Side-chain changes in a minibinder against a DUF6916 domain-containing protein

The target is a DUF6916 domain-containing protein from Xanthomonadales, possibly a single domain of it. Its binding site lies mostly on strands and mixes hydrophobic, polar and charged side chains. All structures and binding effects described here are computed predictions, not measurements.

Target sequence: MADALRYEEFRARLASECSVRYGDADATGPSLPAVLAEVGERREQQGFESFALLFHVENVEAPQQGSHVVRFADGTELDVFLVPIARDGARLVYEAVFNRATS

Starting design, a 77-residue minibinder: QNYKILKFFLEDVLKYIKRGEYYSKKSAEHLFEQYKDFIEDEELVEKLEEILEENEDPREIYEEMLEVLEEVLEEHQ

Predicted starting complex, target first:
Amino acid sequence: MADALRYEEFRARLASECSVRYGDADATGPSLPAVLAEVGERREQQGFESFALLFHVENVEAPQQGSHVVRFADGTELDVFLVPIARDGARLVYEAVFNRATS
Amino acid sequence: QNYKILKFFLEDVLKYIKRGEYYSKKSAEHLFEQYKDFIEDEELVEKLEEILEENEDPREIYEEMLEVLEEVLEEHQ
Repeated sequence: MADALRYEEFRARLASECSVRYGDADATGPSLPAVLAEVGERREQQGFESFALLFHVENVEAPQQGSHVVRFADGTELDVFLVPIARDGARLVYEAVFNRATS
Repeated sequence: QNYKILKFFLEDVLKYIKRGEYYSKKSAEHLFEQYKDFIEDEELVEKLEEILEENEDPREIYEEMLEVLEEVLEEHQ
């Protein structure tokens, strides 16, 4: 469900603006401005891929670990588990890891 | 068992241990669920499930997960 995008589709969206909100698709909390700041290198093994994304999310006052919805500029929404890994003032760096089958 | 996938799992566990203050039980559970279907060793799956069920401290969880993964990988070098 949350893994609808392929690795190359994330690569194509590198540096693009998006928004992030905590919760599932039905959540009504605030959407925060964000950027897909990094698409990590893919570790591959027969039928398996592993990579991480970094999102720079602004105005995060209460970091939450867990399911978030990321909405890209083209309207594509992604349900993804985000883990905070660094903070620079009101900006938070969230990581999403993907460890999944490639087919 | 594809041991390179288990090595990726161990590398991810080690990454979270090195990060310290940002890991949680939720992140450990999420990471395990991502790898679970790629672990063919049913005894390893049961050990990892037990670690997650019996512990609340994320440091202990990740450290115990590391120990179990290291042991399996060392046995199959």

The binder meets the site with its first two helices and adjoining loops. Each variant makes one change to the current lead, initially the starting design. Residues belong to the binder unless marked as the target's.

D12V removes a helix 1 aspartate that forms a salt bridge with target R43. Predicted binding is about the same, and the change is not kept. Valine only grazes target R43 and N99, while Y22 gains hydrogen bonds to target Q65 and I85, which may offset the loss.

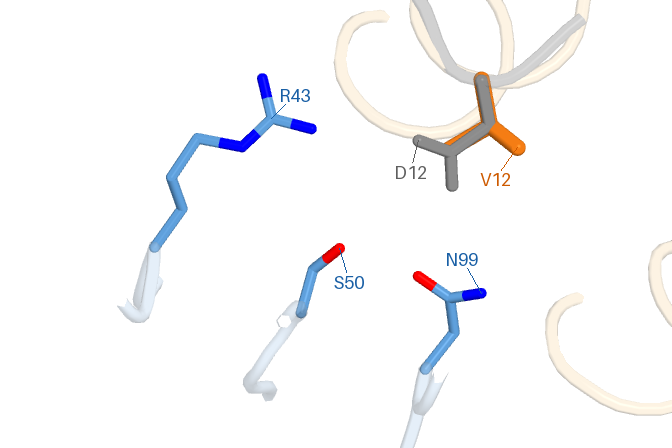
D12V beside target R43, S50 and N99, with the old side chain gray, the new one orange and target residues blue. The close-ups each come from a single predicted structure, whose polar contacts are dashed; the text counts only contacts that most of the models share.

Q34L replaces a helix 2 glutamine that hydrogen-bonds to target N99 and the backbone of target V97. This variant is expected to be a much weaker binder. Leucine rests against both residues and makes a backbone hydrogen bond to target N99, but its side chain cannot replace the amide's bonds, a likely cause. Y35 also loses its bond to target N99.

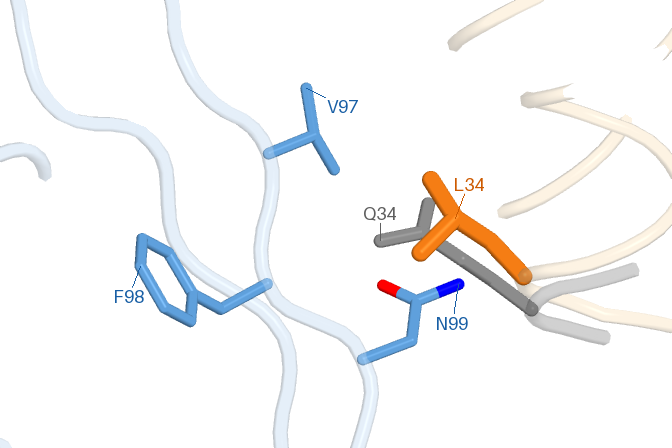
Q34L with target V97, F98 and N99.

Q34H puts a polar ring in place of that amide, next to target V97 and N99. It is predicted to diminish binding sharply. Histidine keeps a hydrogen bond to target N99 but not to the target V97 backbone, suggesting that the latter matters.

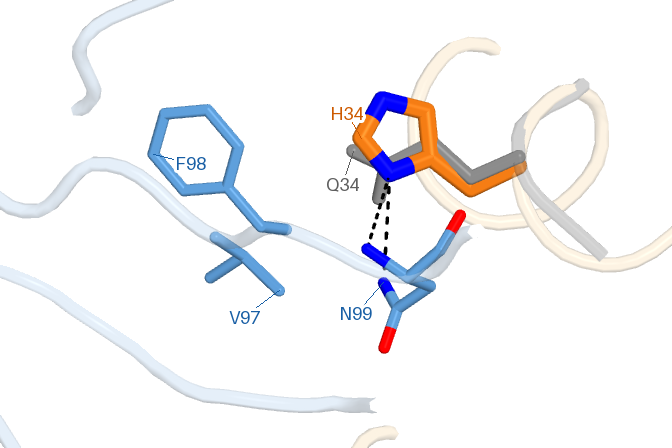
Q34H with target V97, F98 and N99.

Q34A trims the same hydrogen-bonding glutamine to a methyl group. A far weaker binder is expected. Alanine makes neither bond and scarcely reaches target N99, so it probably sacrifices packing too.

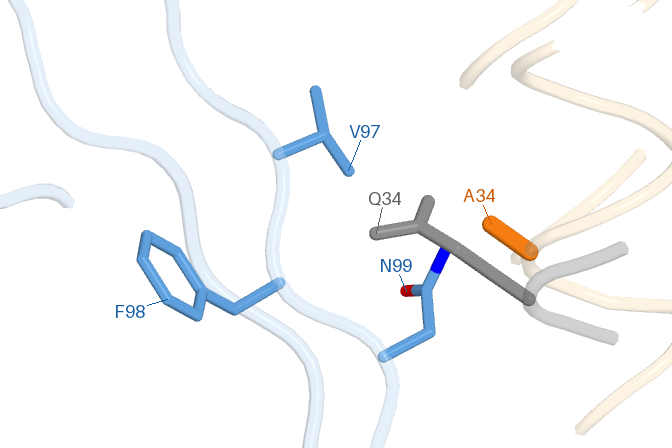
Q34A with target V97, F98 and N99.

Q34M swaps the glutamine linking target V97 and N99 for a flexible side chain of similar length. The change is predicted to diminish binding greatly. Methionine lies against target F98 and N99 without hydrogen bonding, so filling the space appears insufficient. Q34 stays.

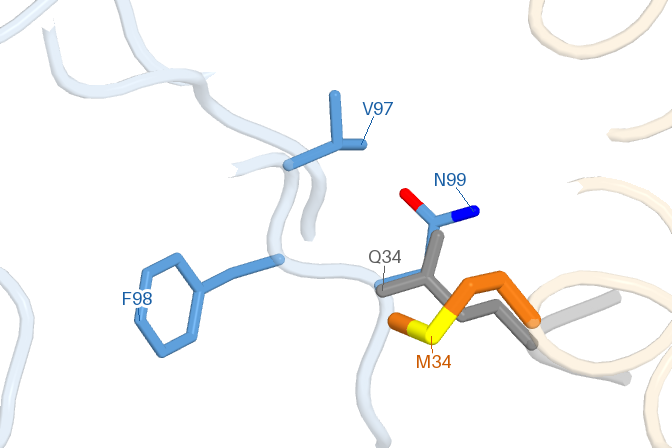
Q34M with target V97, F98 and N99.

I5W enlarges a helix 1 residue that sits against target Q45 and F48. The result is expected to be a much weaker binder, and I5 is retained. Tryptophan touches the same pair, but N2 loses contact with target Q45. The bulky ring may displace this end of the binder.

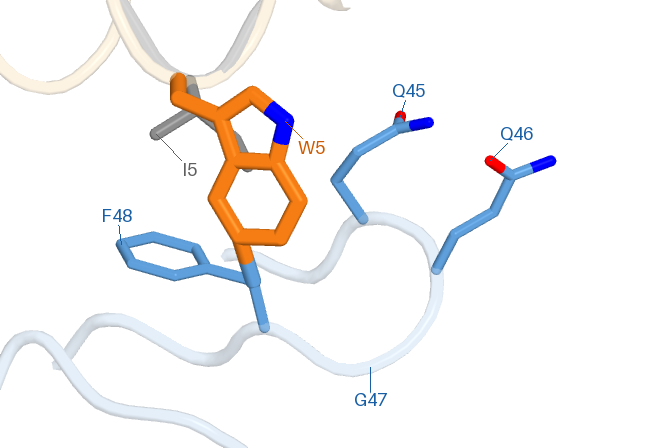
I5W near target Q45, Q46, G47 and F48.

D12Q exchanges the aspartate paired with target R43 for a longer, neutral amide. This is predicted to diminish binding severely, so D12 remains. The variant cannot be placed reliably on the target, leaving no contacts to explain the result. Charge loss alone is an unlikely cause, since valine is tolerated.

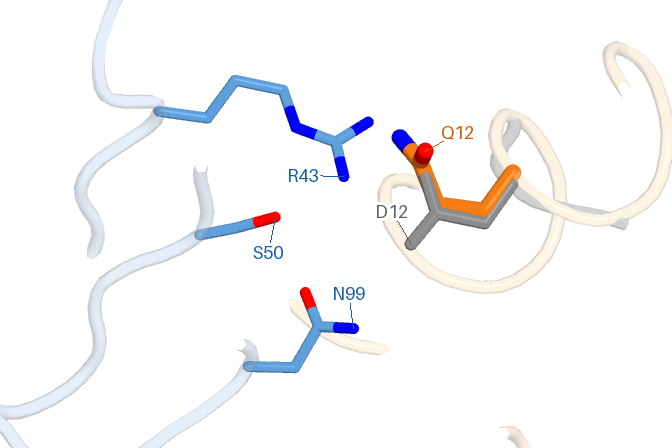
D12Q laid onto the earlier design's pose, with target R43, S50 and N99.

E11P replaces the other helix 1 acid that bridges to target R43. The variant is expected to be a weaker binder and is set aside. Proline has no stable target contact, D12 loses its salt bridge, and N2 and I5 leave target Q45. Both the missing charge and proline's tendency to distort helices may contribute.

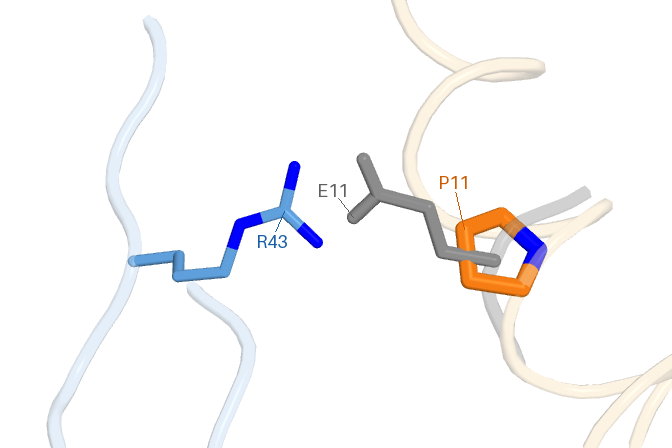
E11P beside target R43.

K15W puts an aromatic ring where a helix 1 lysine forms a salt bridge with target E95. It is predicted to diminish binding substantially and is dropped. Tryptophan merely brushes target E95, and R19 also loses its bridge to that acid, probably leaving the negative charge poorly compensated.

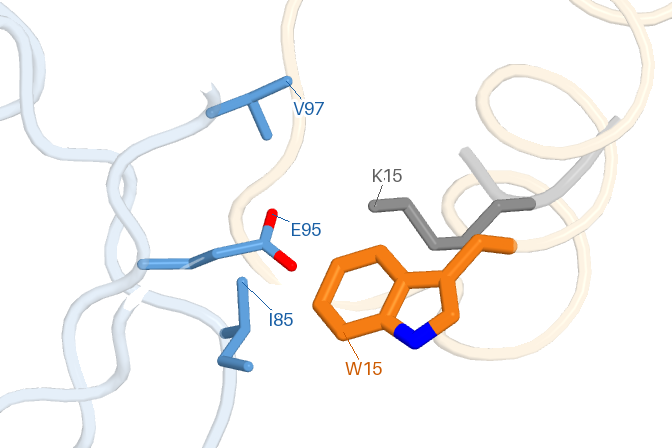
K15W near target I85, E95 and V97.

Y22F removes the hydroxyl from a loop tyrosine lying against target P84, I85 and A86. This variant is expected to be a stronger binder and becomes the current lead. Phenylalanine keeps the contact with target I85, and the backbones of F22 and S24 now hydrogen-bond to target Q65. Y23 gains packing against target V83 and a hydrogen bond to target E95. The benefit seems to come from a better-seated loop.

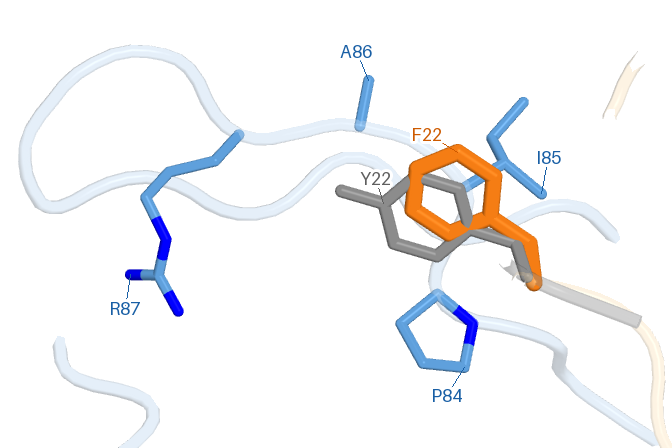
Y22F with target P84, I85, A86 and R87.

F8D, made in this new lead, puts a short acid in place of a helix 1 ring that covers target R43, E44 and F48. A far weaker binder is expected. No dependable bound arrangement emerges, but lost aromatic packing and a negative charge near target E44 are plausible causes.

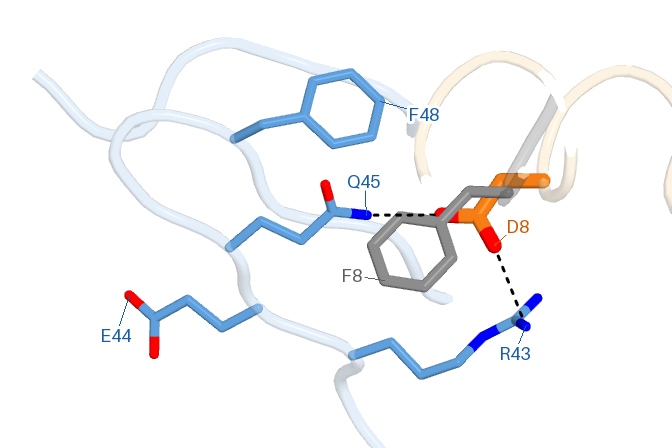
F8D with target R43, E44, Q45 and F48.

F38Y adds a hydroxyl to a helix 2 ring touching target F48, R100 and A101. Predicted binding is essentially unchanged, and F38 stays. Tyrosine still meets target F48 and trades its other packing for a hydrogen bond to the target A101 backbone, apparently an even exchange.

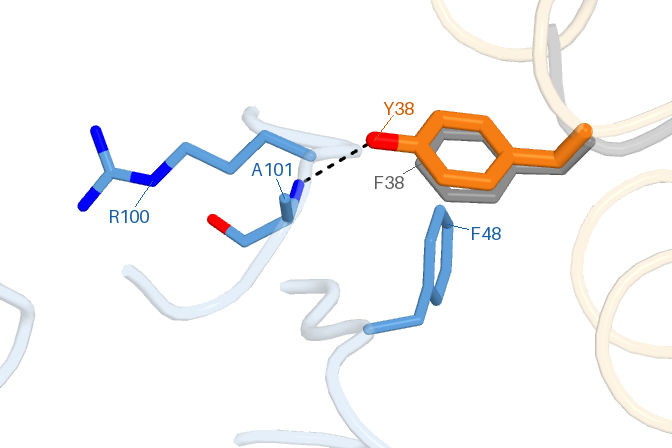
F38Y beside target F48, R100 and A101.

Y23M replaces the loop tyrosine that contacts target V83 and I85 and hydrogen-bonds to target E95. The change is predicted to diminish binding and is not kept. Methionine finds no lasting contact, and F22, S24 and S27 each lose a hydrogen bond to target Q65. The tyrosine probably helps hold the whole loop in position.

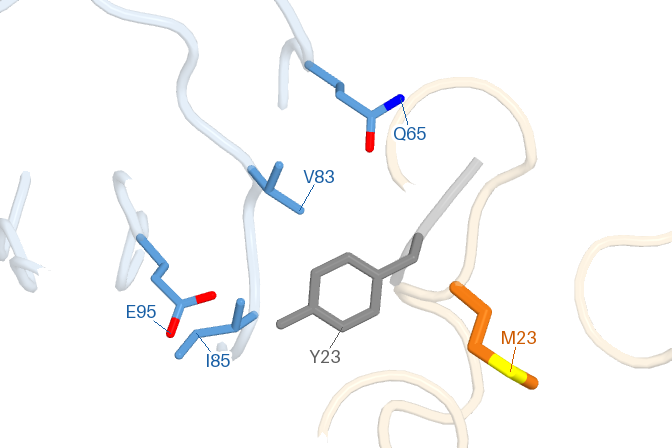
Y23M with target Q65, V83, I85 and E95.

Y35L alters a helix 2 tyrosine that packs against target F48 and N99 and hydrogen-bonds to target R43 and N99. This is expected to give a weaker binder, so Y35 remains. Leucine preserves the packing partners but neither bond, which points to a role for the hydroxyl.

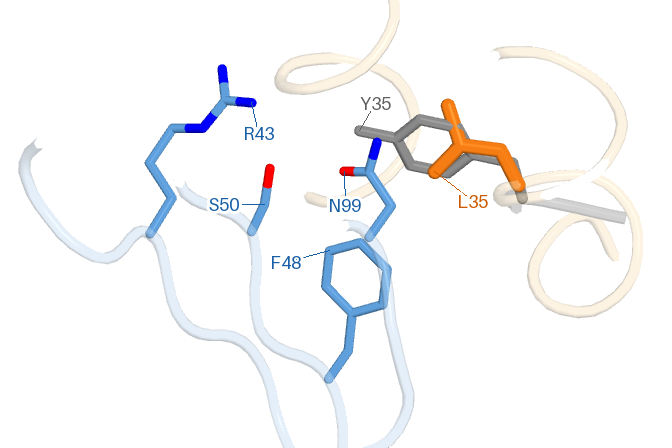
Y35L near target R43, F48, S50 and N99.

F8W enlarges the ring lying over target R43, E44 and F48. It is predicted to diminish binding greatly, and F8 is retained. Tryptophan additionally reaches target Q45, but its backbone no longer bonds to target R43. Farther away, Y23 loses target V83 and E95, and S24 loses its backbone bond to target Q65. The extra bulk may shift the binder at the loop's expense.

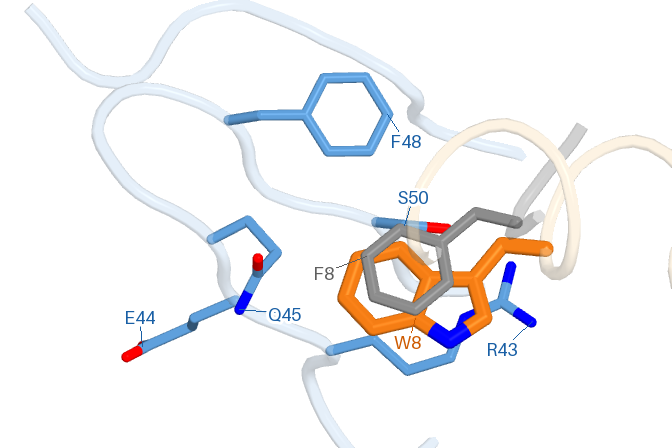
F8W with target R43, E44, Q45, F48 and S50.

N2S shortens a residue near the amino terminus that leans on target Q45. Binding is predicted to stay about level, and the current lead stands. Serine hardly reaches target Q45, suggesting that this contact contributes little.

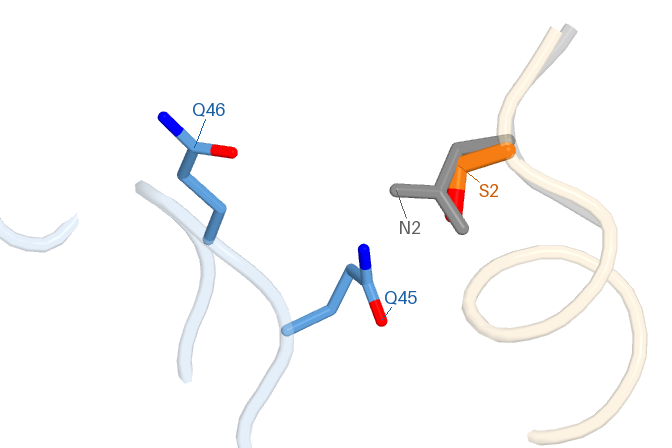
N2S beside target Q45 and Q46.

K15H replaces the lysine paired with target E95 by a shorter, mostly neutral side chain. The variant is expected to be a weaker binder and is not adopted. Histidine and Y16 both hydrogen-bond to target E95, but the salt bridge is gone and Y23 loses target V83 and E95. Together with K15W, this suggests a preference for positive charge here.

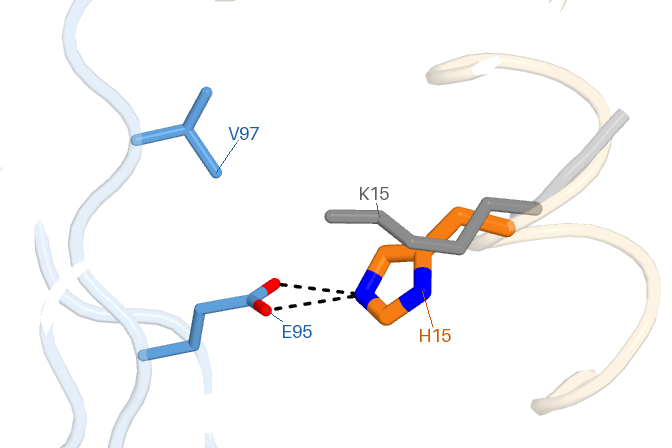
K15H near target E95 and V97.

S27F places an aromatic ring where a helix 2 serine hydrogen-bonds to target Q65 through both backbone and side chain. The change is predicted to boost binding, and this variant becomes the current lead. Phenylalanine gives up those bonds and settles against target F81, V83 and V97. Burying this hydrophobic patch probably outweighs the polar contacts lost.

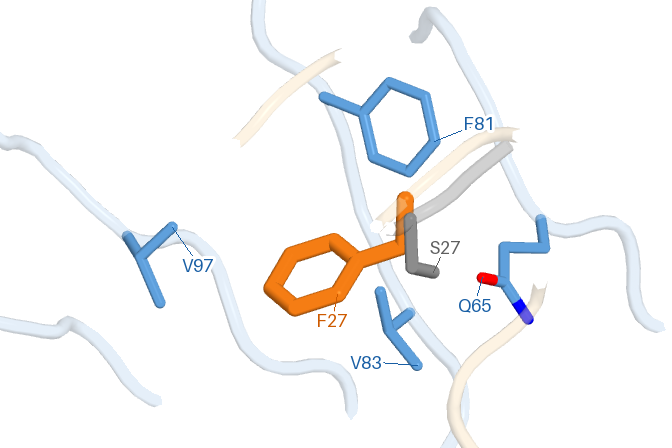
S27F with target Q65, F81, V83 and V97.

The best design overall is Y22F/S27F. Its interface is modelled with confidence, and it is expected to be a much stronger binder than the starting design.

Final sequence: QNYKILKFFLEDVLKYIKRGEFYSKKFAEHLFEQYKDFIEDEELVEKLEEILEENEDPREIYEEMLEVLEEVLEEHQ

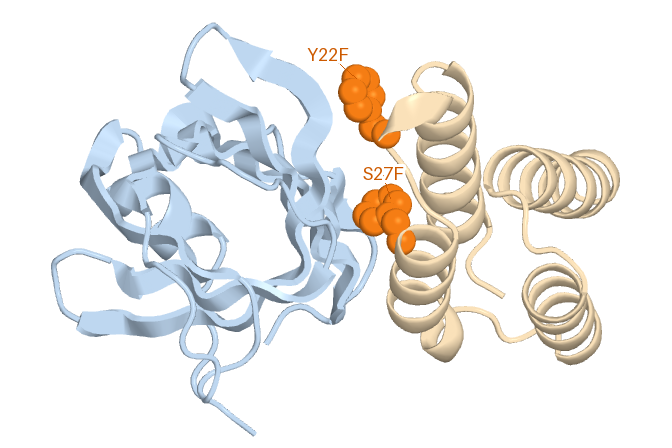
The whole final complex, with the target pale blue, the binder pale orange and the Y22F/S27F side chains as orange spheres.

The predictions favor a binder that covers two hydrophobic areas of this target while satisfying the polar groups around them. Near target F48, they favor isoleucine at position 5, phenylalanine at 8 and either phenylalanine or tyrosine at 38. Across target F81, V83, I85 and V97, they favor phenylalanine at 22 and 27 and tyrosine at 23, with the loop backbone bonded to target Q65. The preferred polar anchors are glutamine at 34 for target N99 and the target V97 backbone, tyrosine at 35 for target R43 and N99, and lysine at 15 for target E95.

Position 2 tolerates serine, and position 12 tolerates valine but not glutamine. The predictions argue against tryptophan at 5, 8 or 15, aspartate at 8, proline in place of E11, and side chains that fill space at 23, 34 or 35 without reproducing the hydrogen bonds made there.